# Editing a nanobody against 8-oxo-dGTP diphosphatase

A leucine stands out at this site on 8-oxo-dGTP diphosphatase from Bacillota, with side chains from the starting nanobody's framework, CDR1 and CDR3 gathered around it. The structures described here are computed, and every change in binding is a prediction rather than a measurement.

Target sequence: MKQVTAAIIRQDNKVLIAQRAADDECGLLWEFPGGKLEEGETPEECITREIKEELNLDVEVIDIFTTSIYRYNSQDIKFTVFNVRLIGGNLRLNVHNQVKWVDINQLKNYNFMPADIEFVEKLVRDV

Starting nanobody: EVQLVESGGGVVQPGRSLRLSCAASGFSFSDDDMHWVRQAPGKGLEWIGNINENGILDYNPSLKSLVTISRDDSTNTLYLQMNSLRAEDTAIYYCARIVIRKKSGVYFAKISWGKGTLVTVSS

Modelled complex:
Amino acid sequence: MKQVTAAIIRQDNKVLIAQRAADDECGLLWEFPGGKLEEGETPEECITREIKEELNLDVEVIDIFTTSIYRYNSQDIKFTVFNVRLIGGNLRLNVHNQVKWVDINQLKNYNFMPADIEFVEKLVRDV
Amino acid sequence: EVQLVESGGGVVQPGRSLRLSCAASGFSFSDDDMHWVRQAPGKGLEWIGNINENGILDYNPSLKSLVTISRDDSTNTLYLQMNSLRAEDTAIYYCARIVIRKKSGVYFAKISWGKGTLVTVSS
Repeated sequence: MKQVTAAIIRQDNKVLIAQRAADDECGLLWEFPGGKLEEGETPEECITREIKEELNLDVEVIDIFTTSIYRYNSQDIKFTVFNVRLIGGNLRLNVHNQVKWVDINQLKNYNFMPADIEFVEKLVRDV
Repeated sequence: EVQLVESGGGVVQPGRSLRLSCAASGFSFSDDDMHWVRQAPGKGLEWIGNINENGILDYNPSLKSLVTISRDDSTNTLYLQMNSLRAEDTAIYYCARIVIRKKSGVYFAKISWGKGTLVTVSS
């Protein structure tokens, strides 16, 4: 089973979302940044590495926001979504078209990756 | 049944302006998020921008001063206005539609692409 991590990065009442590159699978959709677990890597190590690689940001894992299993192309994907704290780094877009800091109440204005829609719903519900 | 047809491409001199159109059919155009994307020869796809169902615009920061996106829901037409064209703006220009739907408790996304229209900026 593939394992994917994602990060909820908060500043005040805003969260960071990222738009996938146009030539990427499901391009133009929005996501919470993250990536696939590598061999020998913990989920916490994975999300820290992915955020650094994709955005050049340093984050500290706080706890798990949610986990889910999403069926995609006859394959089950396990998501582990972390609450993280931004602790440093200088934003640079290495893979995404753009990023935005968005109020949770405004997330409905964005088209998210299908797997991420339930993370949006939980964020809105938990407010 | 979804159909997106771009038009307005052609050969244009540097410094000129050009407006591209995307005629849409087979879906409820006024409800959908619509995008422009281009591909220069030998390059990958470059996102230009979008206009969502509420008329909210967003642009690629590197292109925002050169382009304007608009939509006319009464004619189901998406527009891209390009100004002060340069040789590097030579590309195939595509419109795209994003749809999210839920089936059997699972969300899916579908992206529909037009066939593209070629813009060549040359003297």

That leucine is the target's Leu28. Numbering runs sequentially along each chain and follows no antibody scheme. Each step edits the working design, the best so far, and is compared with it.

## Step 1

Q: What does D58L, in the binder's CDR2, do?

A: The modelled interaction gets much weaker, and the edit is dropped. Asp58 hydrogen-bonds to the target's Gln98 and forms a salt bridge with its Lys100. Leucine can do neither, which probably explains the loss, though the variant cannot be placed reliably on the target.

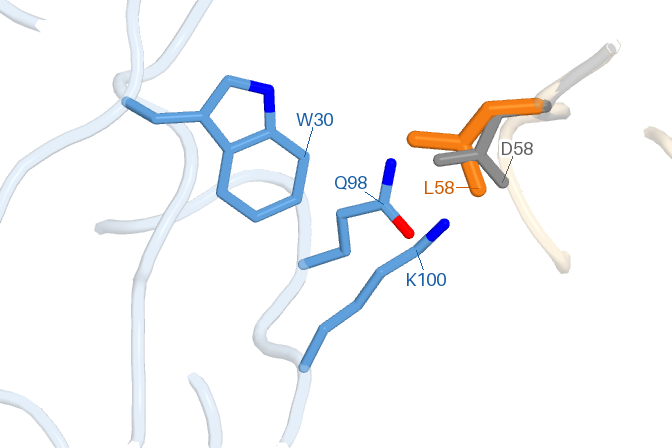
D58L is laid onto the earlier pose, with the old side chain gray, the new one orange, and target Trp30, Gln98 and Lys100 blue. In every panel, a dashed line is a polar contact in that particular model; the text follows the consensus of the predictions, so the two can differ.

## Step 2

Q: How do I98W and V106Y fare together in CDR3?

A: They are predicted to be strongly deleterious and are discarded. Ile98 rests against the target's Leu28, Leu29 and Asn111, and Val106 against its Tyr70. Aromatic rings may be too bulky here, but the variant's pose is uncertain and neither edit can be singled out.

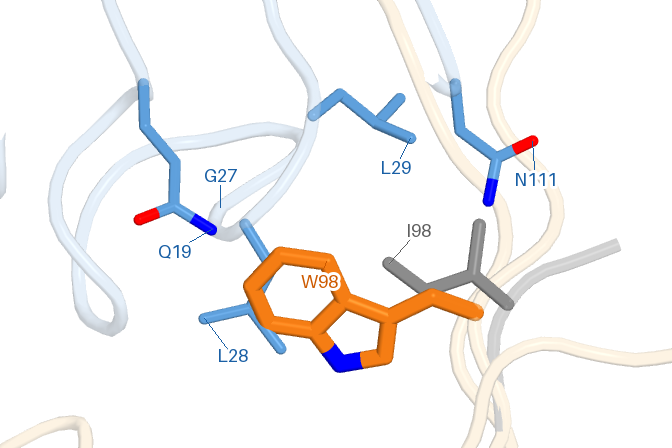
I98W is overlaid on the earlier pose near target Leu28, Leu29 and Asn111.

## Step 3

Q: What follows from F108H in CDR3?

A: The modelled interaction gets stronger, and His108 joins the working design. The new ring is smaller and more polar, but like phenylalanine it only grazes the target's Pro114. The contacts do not explain the gain.

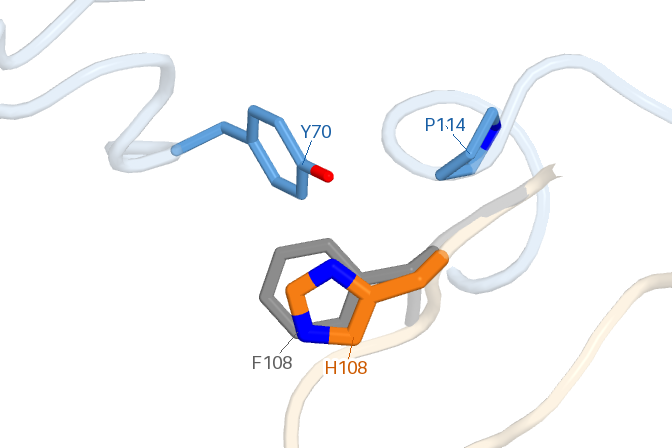
F108H is shown with target Tyr70 and Pro114.

## Step 4

Q: What happens with V106Q in CDR3?

A: The nanobody is much less likely to bind, by the model, so Val106 stays. A compact nonpolar side chain lying against the target's Tyr70 gives way to a longer, polar one. No dependable pose emerges to show what glutamine does in this design.

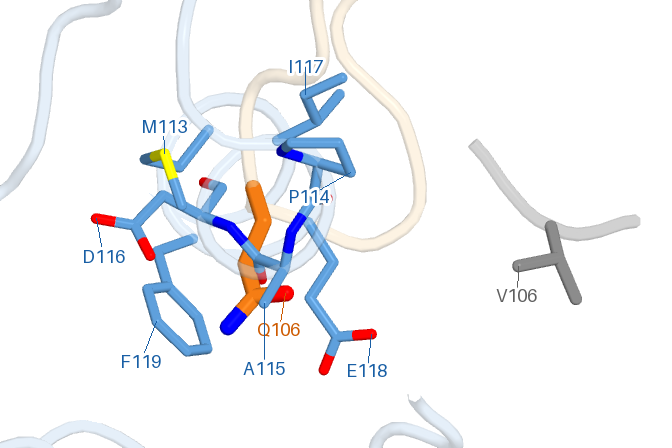
V106Q is laid onto the earlier pose, with target residues Met113 through Phe119.

## Step 5

Q: How does D33L in CDR1 combine with D58M in CDR2?

A: The modelled interaction weakens greatly, and neither is kept. Asp33 hydrogen-bonds to the target's Asn111, while Asp58 engages its Gln98 and Lys100. Nonpolar replacements would plausibly leave these polar groups without partners, although the new pose is unresolved and each edit's share is unknown.

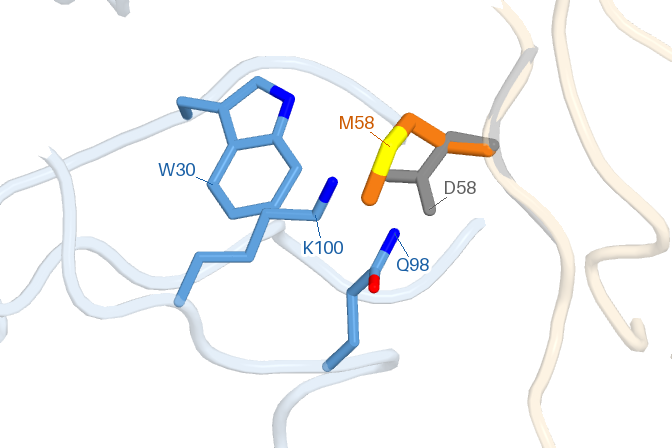
D58M is overlaid on the earlier pose beside target Trp30, Gln98 and Lys100.

## Step 6

Q: What is the effect of V99A in CDR3?

A: It is predicted to be beneficial and is carried forward. Neither valine nor alanine keeps a consistent contact with the target, so the interface offers no direct explanation. The smaller side chain might change how the loop settles.

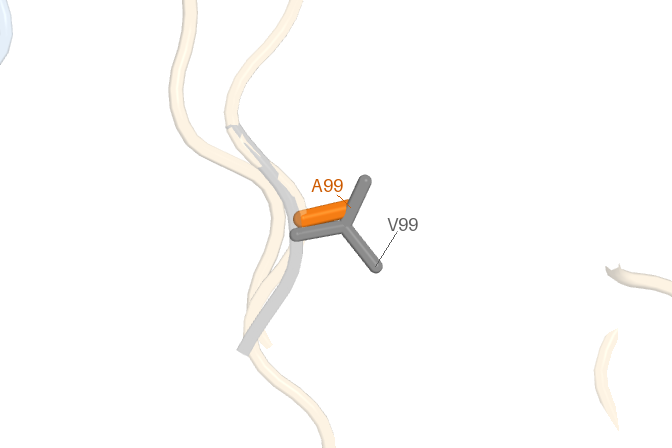
V99A is shown with no target residue close enough to draw.

## Step 7

Q: Where does D58N in CDR2 leave the design?

A: It is far less likely to bind, by the model, and Asp58 remains. The salt bridge to the target's Lys100 becomes a hydrogen bond, and the pose shifts. Asparagine has nearly the shape of aspartate but is uncharged. Together with the leucine and methionine variants, this suggests that the negative charge matters.

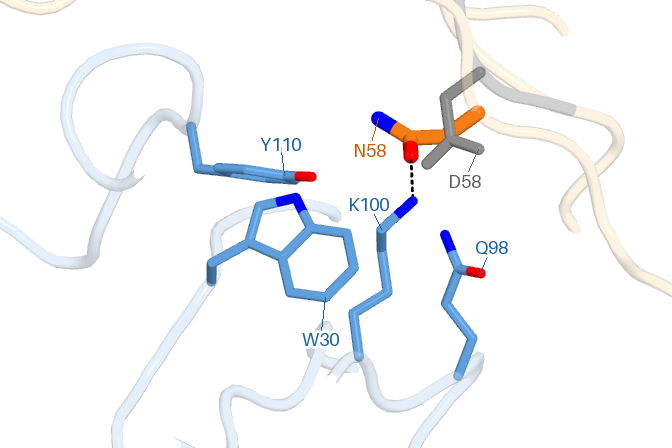
D58N appears with target Trp30, Gln98, Lys100 and Tyr110.

## Step 8

Q: What comes of pairing V106Y with I111G in CDR3?

A: The pair is predicted to be highly deleterious and is set aside. Beforehand, Val106 meets the target's Tyr70 and Ile111 its Cys26. Tyrosine adds bulk, while glycine removes a side chain and loosens the backbone. Either could hurt, and there is no trustworthy pose to consult.

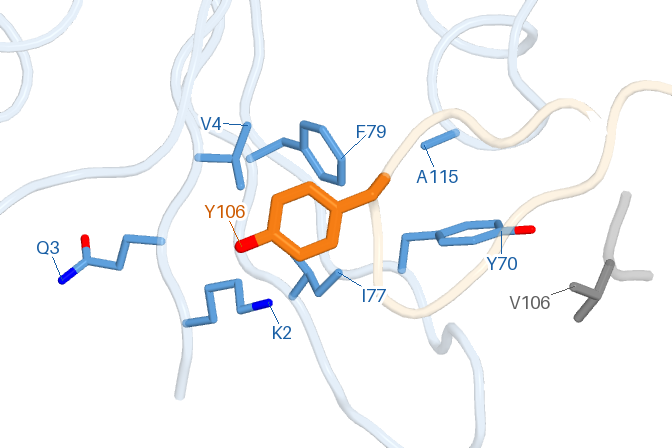
V106Y is laid onto the earlier pose, with target residues including Tyr70, Ile77 and Phe79.

## Step 9

Q: What do E53Q in CDR2 and I111M in CDR3 do together?

A: The modelled interaction strengthens, and both enter the working design. Glu53 only brushes the target's Asn111, whereas Gln53, whose amide can both donate and accept, hydrogen-bonds to it. Position 111 of the binder moves its packing from the target's Cys26 to Leu28, a natural partner for flexible, nonpolar methionine.

Elsewhere, binder Ile100 stops packing against target Asn111, and binder Trp113 against target Leu28. The exchange seems worthwhile, but neither edit can take the credit alone.

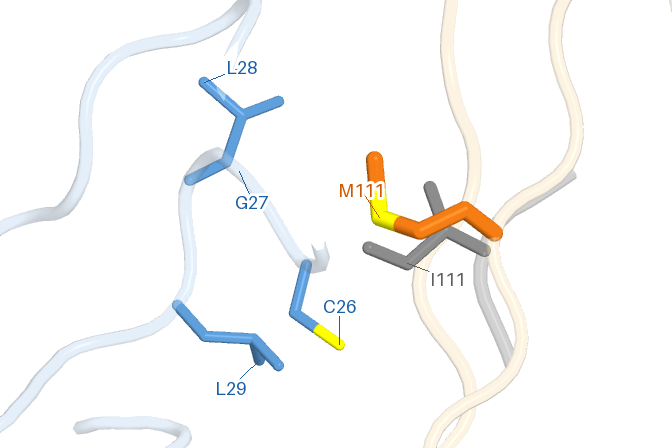
I111M is shown beside target Cys26, Gly27, Leu28 and Leu29.

## Step 10

Q: How does CDR2 take N52S with Y59E?

A: Binding becomes much less likely, by the model, so both are dropped. Asn52 hydrogen-bonds to the backbone of the target's Asn109, and Tyr59 skims its Gln98. Neither replacement holds a contact, serine perhaps being too short.

The binder's Gln53 and Asp58 also lose their hydrogen bonds to target Asn111 and Gln98. Its Ile100 and Trp113 regain their earlier packing, apparently without making up for those bonds.

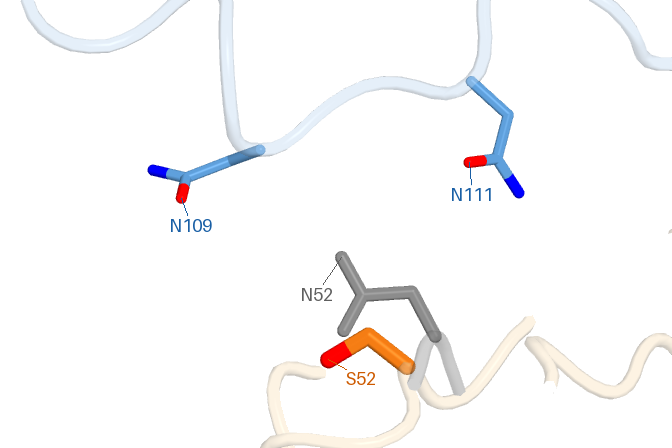
N52S appears with target Asn109 and Asn111.

## Step 11

Q: What does A109E do in CDR3?

A: The modelled interaction gets weaker, and Ala109 stays. Alanine sits against the target's Pro114, while glutamate also reaches its Cys26 and Leu29. These neighbours are largely nonpolar, so placing a charge among them may cost more than the added contact returns.

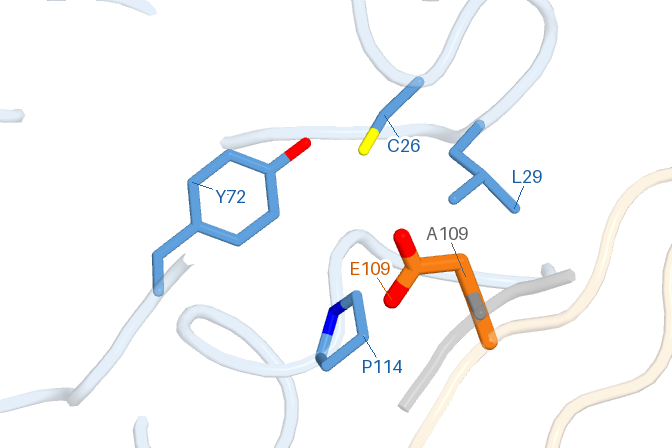
A109E is shown among target Cys26, Leu29, Tyr72 and Pro114.

## Step 12

Q: What results from D33S in CDR1 plus Y107S in CDR3?

A: The combination is predicted to be strongly deleterious and is not retained. Tyr107 lies against the target's Pro114 and Ile117, hydrogen-bonds to its Glu121 and makes a backbone hydrogen bond with its Tyr70. Ser107 manages only glancing contact, and Ser33 loses aspartate's bond to target Asn111.

Binder Gln53 also loses its bond to Asn111, and binder Val106 its packing on Tyr70. The serines seem too small to maintain these patches, though their effects cannot be separated.

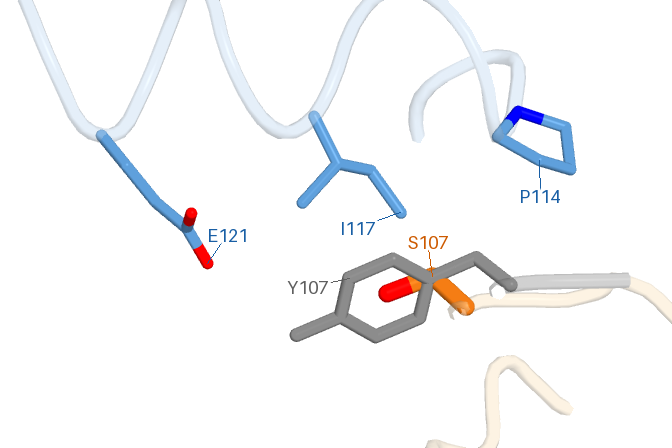
Y107S appears beside target Pro114, Ile117 and Glu121.

## Step 13

Q: How does I56Y in CDR2 fare?

A: It is predicted to be about neutral, and the working design keeps Ile56. Both side chains lean on the target's Asn109, and tyrosine adds a hydrogen bond to its Tyr110. That bond may merely replace one with water.

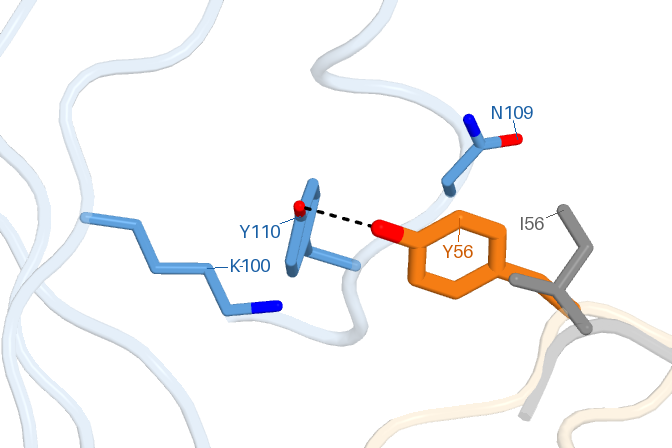
I56Y is shown with target Lys100, Asn109 and Tyr110.

## Step 14

Q: What happens when D33Y in CDR1 accompanies M111L in CDR3?

A: The nanobody is about as likely to bind, by the model, and neither edit is adopted. Tyr33 still lies against the target's Asn111, but trades aspartate's hydrogen bond there for one to the backbone of target Phe112 and also meets Leu29. Leu111 gives up methionine's contact with target Leu28 and makes a backbone hydrogen bond with target Asn73. The pose is different, so these residues may not be interchangeable in the earlier arrangement.

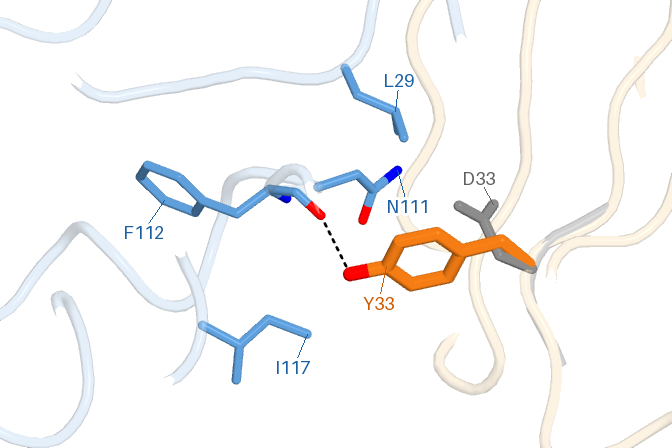
D33Y is shown with the old binder laid onto the new pose, near target Leu29, Asn111, Phe112 and Ile117.

## Step 15

Q: What comes of F29I in CDR1 together with V106Q in CDR3?

A: The design is more likely to bind, by the model, and both edits are kept. Gln106 preserves valine's packing against the target's Tyr70 and adds hydrogen bonds to that residue and to the backbone of target Arg71. Binder position 29 has no lasting target contact before or after.

An amide seems well suited to this strand, yet V106Q alone is predicted to be strongly deleterious in step 4. The difference may come from F29I, from the edits adopted in between, or from both.

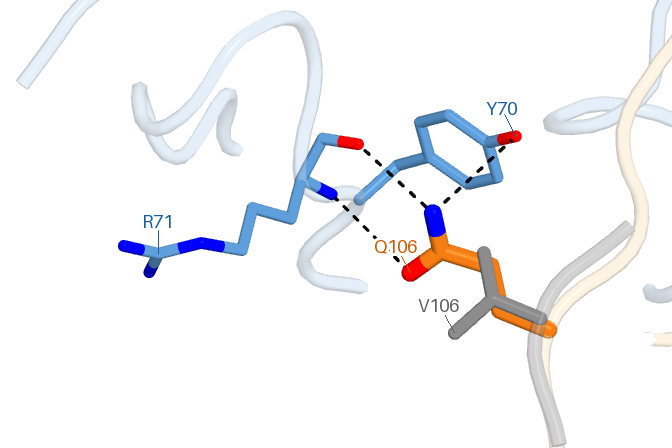
V106Q appears with target Tyr70 and Arg71.

## Step 16

Q: What is the effect of D33N in CDR1?

A: The modelled interaction gets far weaker, so Asp33 stays. Asparagine keeps both the hydrogen bond and the packing with the target's Asn111, but the binder's Gln53 loses its own bond to that residue. Aspartate may help organize this polar cluster, though the contacts hardly explain so large a drop.

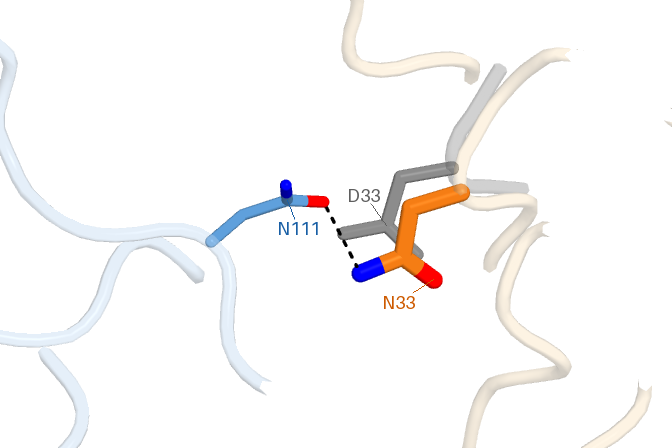
D33N is shown beside target Asn111.

## Step 17

Q: How do Q53Y in CDR2 and A109R in CDR3 fare as a pair?

A: They are predicted to be severely deleterious and are discarded. Gln53 bonds to the target's Asn111, and Ala109 fits against its Pro114. Both replacements are larger, and arginine, like glutamate earlier, brings charge to a nonpolar patch. With no reliable pose, either edit could be responsible.

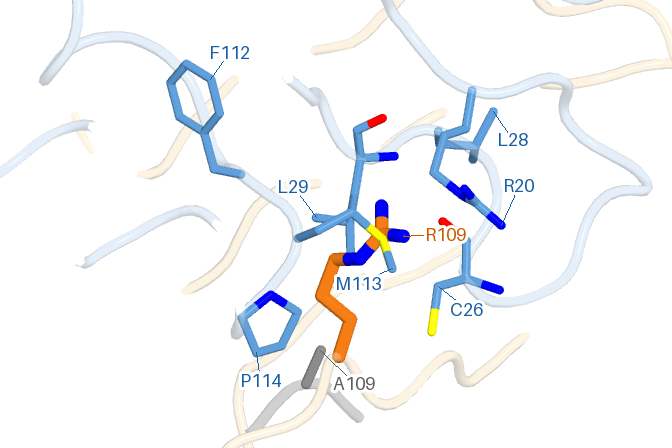
A109R is overlaid on the earlier pose, with target residues including Cys26, Leu29 and Pro114.

## Step 18

Q: What does I100F do in CDR3?

A: Binding is less likely, by the model, and Ile100 remains. Isoleucine lightly touches the target's Leu29, Asn111, Phe112 and Ile117, while phenylalanine presses against Leu29, Asn111 and Ile117. The added contact does not explain the loss, although a rigid ring might crowd its neighbours.

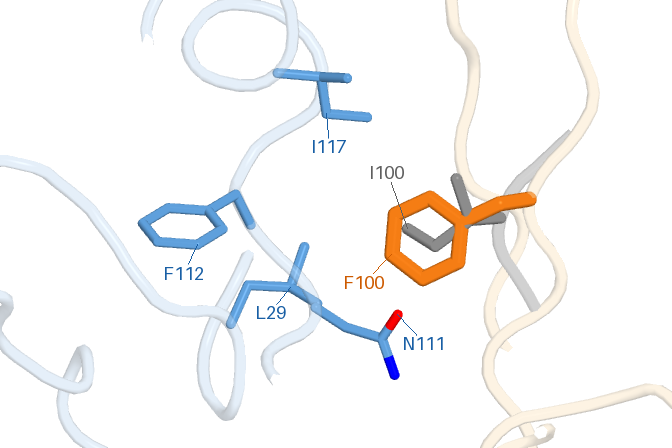
I100F appears among target Leu29, Asn111, Phe112 and Ile117.

## The final design

The best design is that of step 15, carrying F29I, E53Q, V99A, V106Q, F108H and I111M. Its modelled interaction is far stronger than the starting nanobody's, and its interface is predicted with confidence.

Final sequence: EVQLVESGGGVVQPGRSLRLSCAASGFSISDDDMHWVRQAPGKGLEWIGNINQNGILDYNPSLKSLVTISRDDSTNTLYLQMNSLRAEDTAIYYCARIAIRKKSGQYHAKMSWGKGTLVTVSS

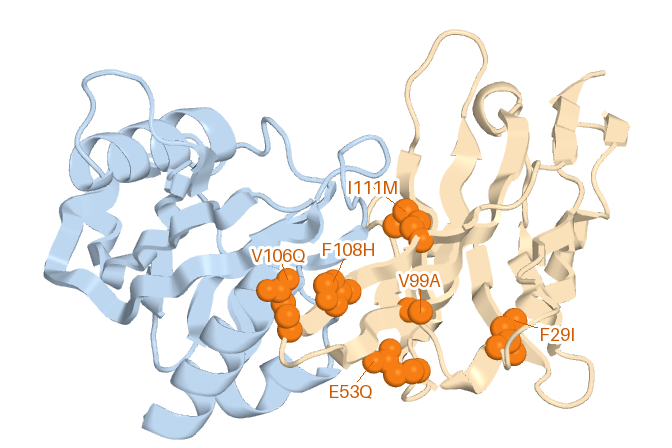
The final complex shows the target in pale blue and the binder in pale orange, with side chains that differ from the start as orange spheres.

## What this target wants from a binder

The predictions favor a largely nonpolar cradle for the target's Leu28, formed by the binder's His35, Val37, Trp47, Ile98 and Met111, with its Leu45 against target Ala22 and Asp23. Much of that picture rests on the computed structure alone.

Around the cradle, they favor specific polar partners. The clearest are aspartate at binder position 58, opposite target Lys100, and aspartate at 33, facing target Asn111. Paired edits also support the binder's Asn52 and Gln53 as hydrogen-bonding amides, and its Tyr107 as a ring against target Pro114 and Ile117 that also bonds to Glu121. Binder Gln106 suits target Tyr70 and Arg71, but is favored only alongside the other adopted edits. The binder's Ala99 and His108 are preferred despite little or no contact.

The predictions argue against removing the charge at binder position 58, putting a long charged side chain in place of Ala109, or adding an aromatic ring at 100, and less certainly at 98 or 106. Extra contacts alone do not reliably strengthen the modelled interaction.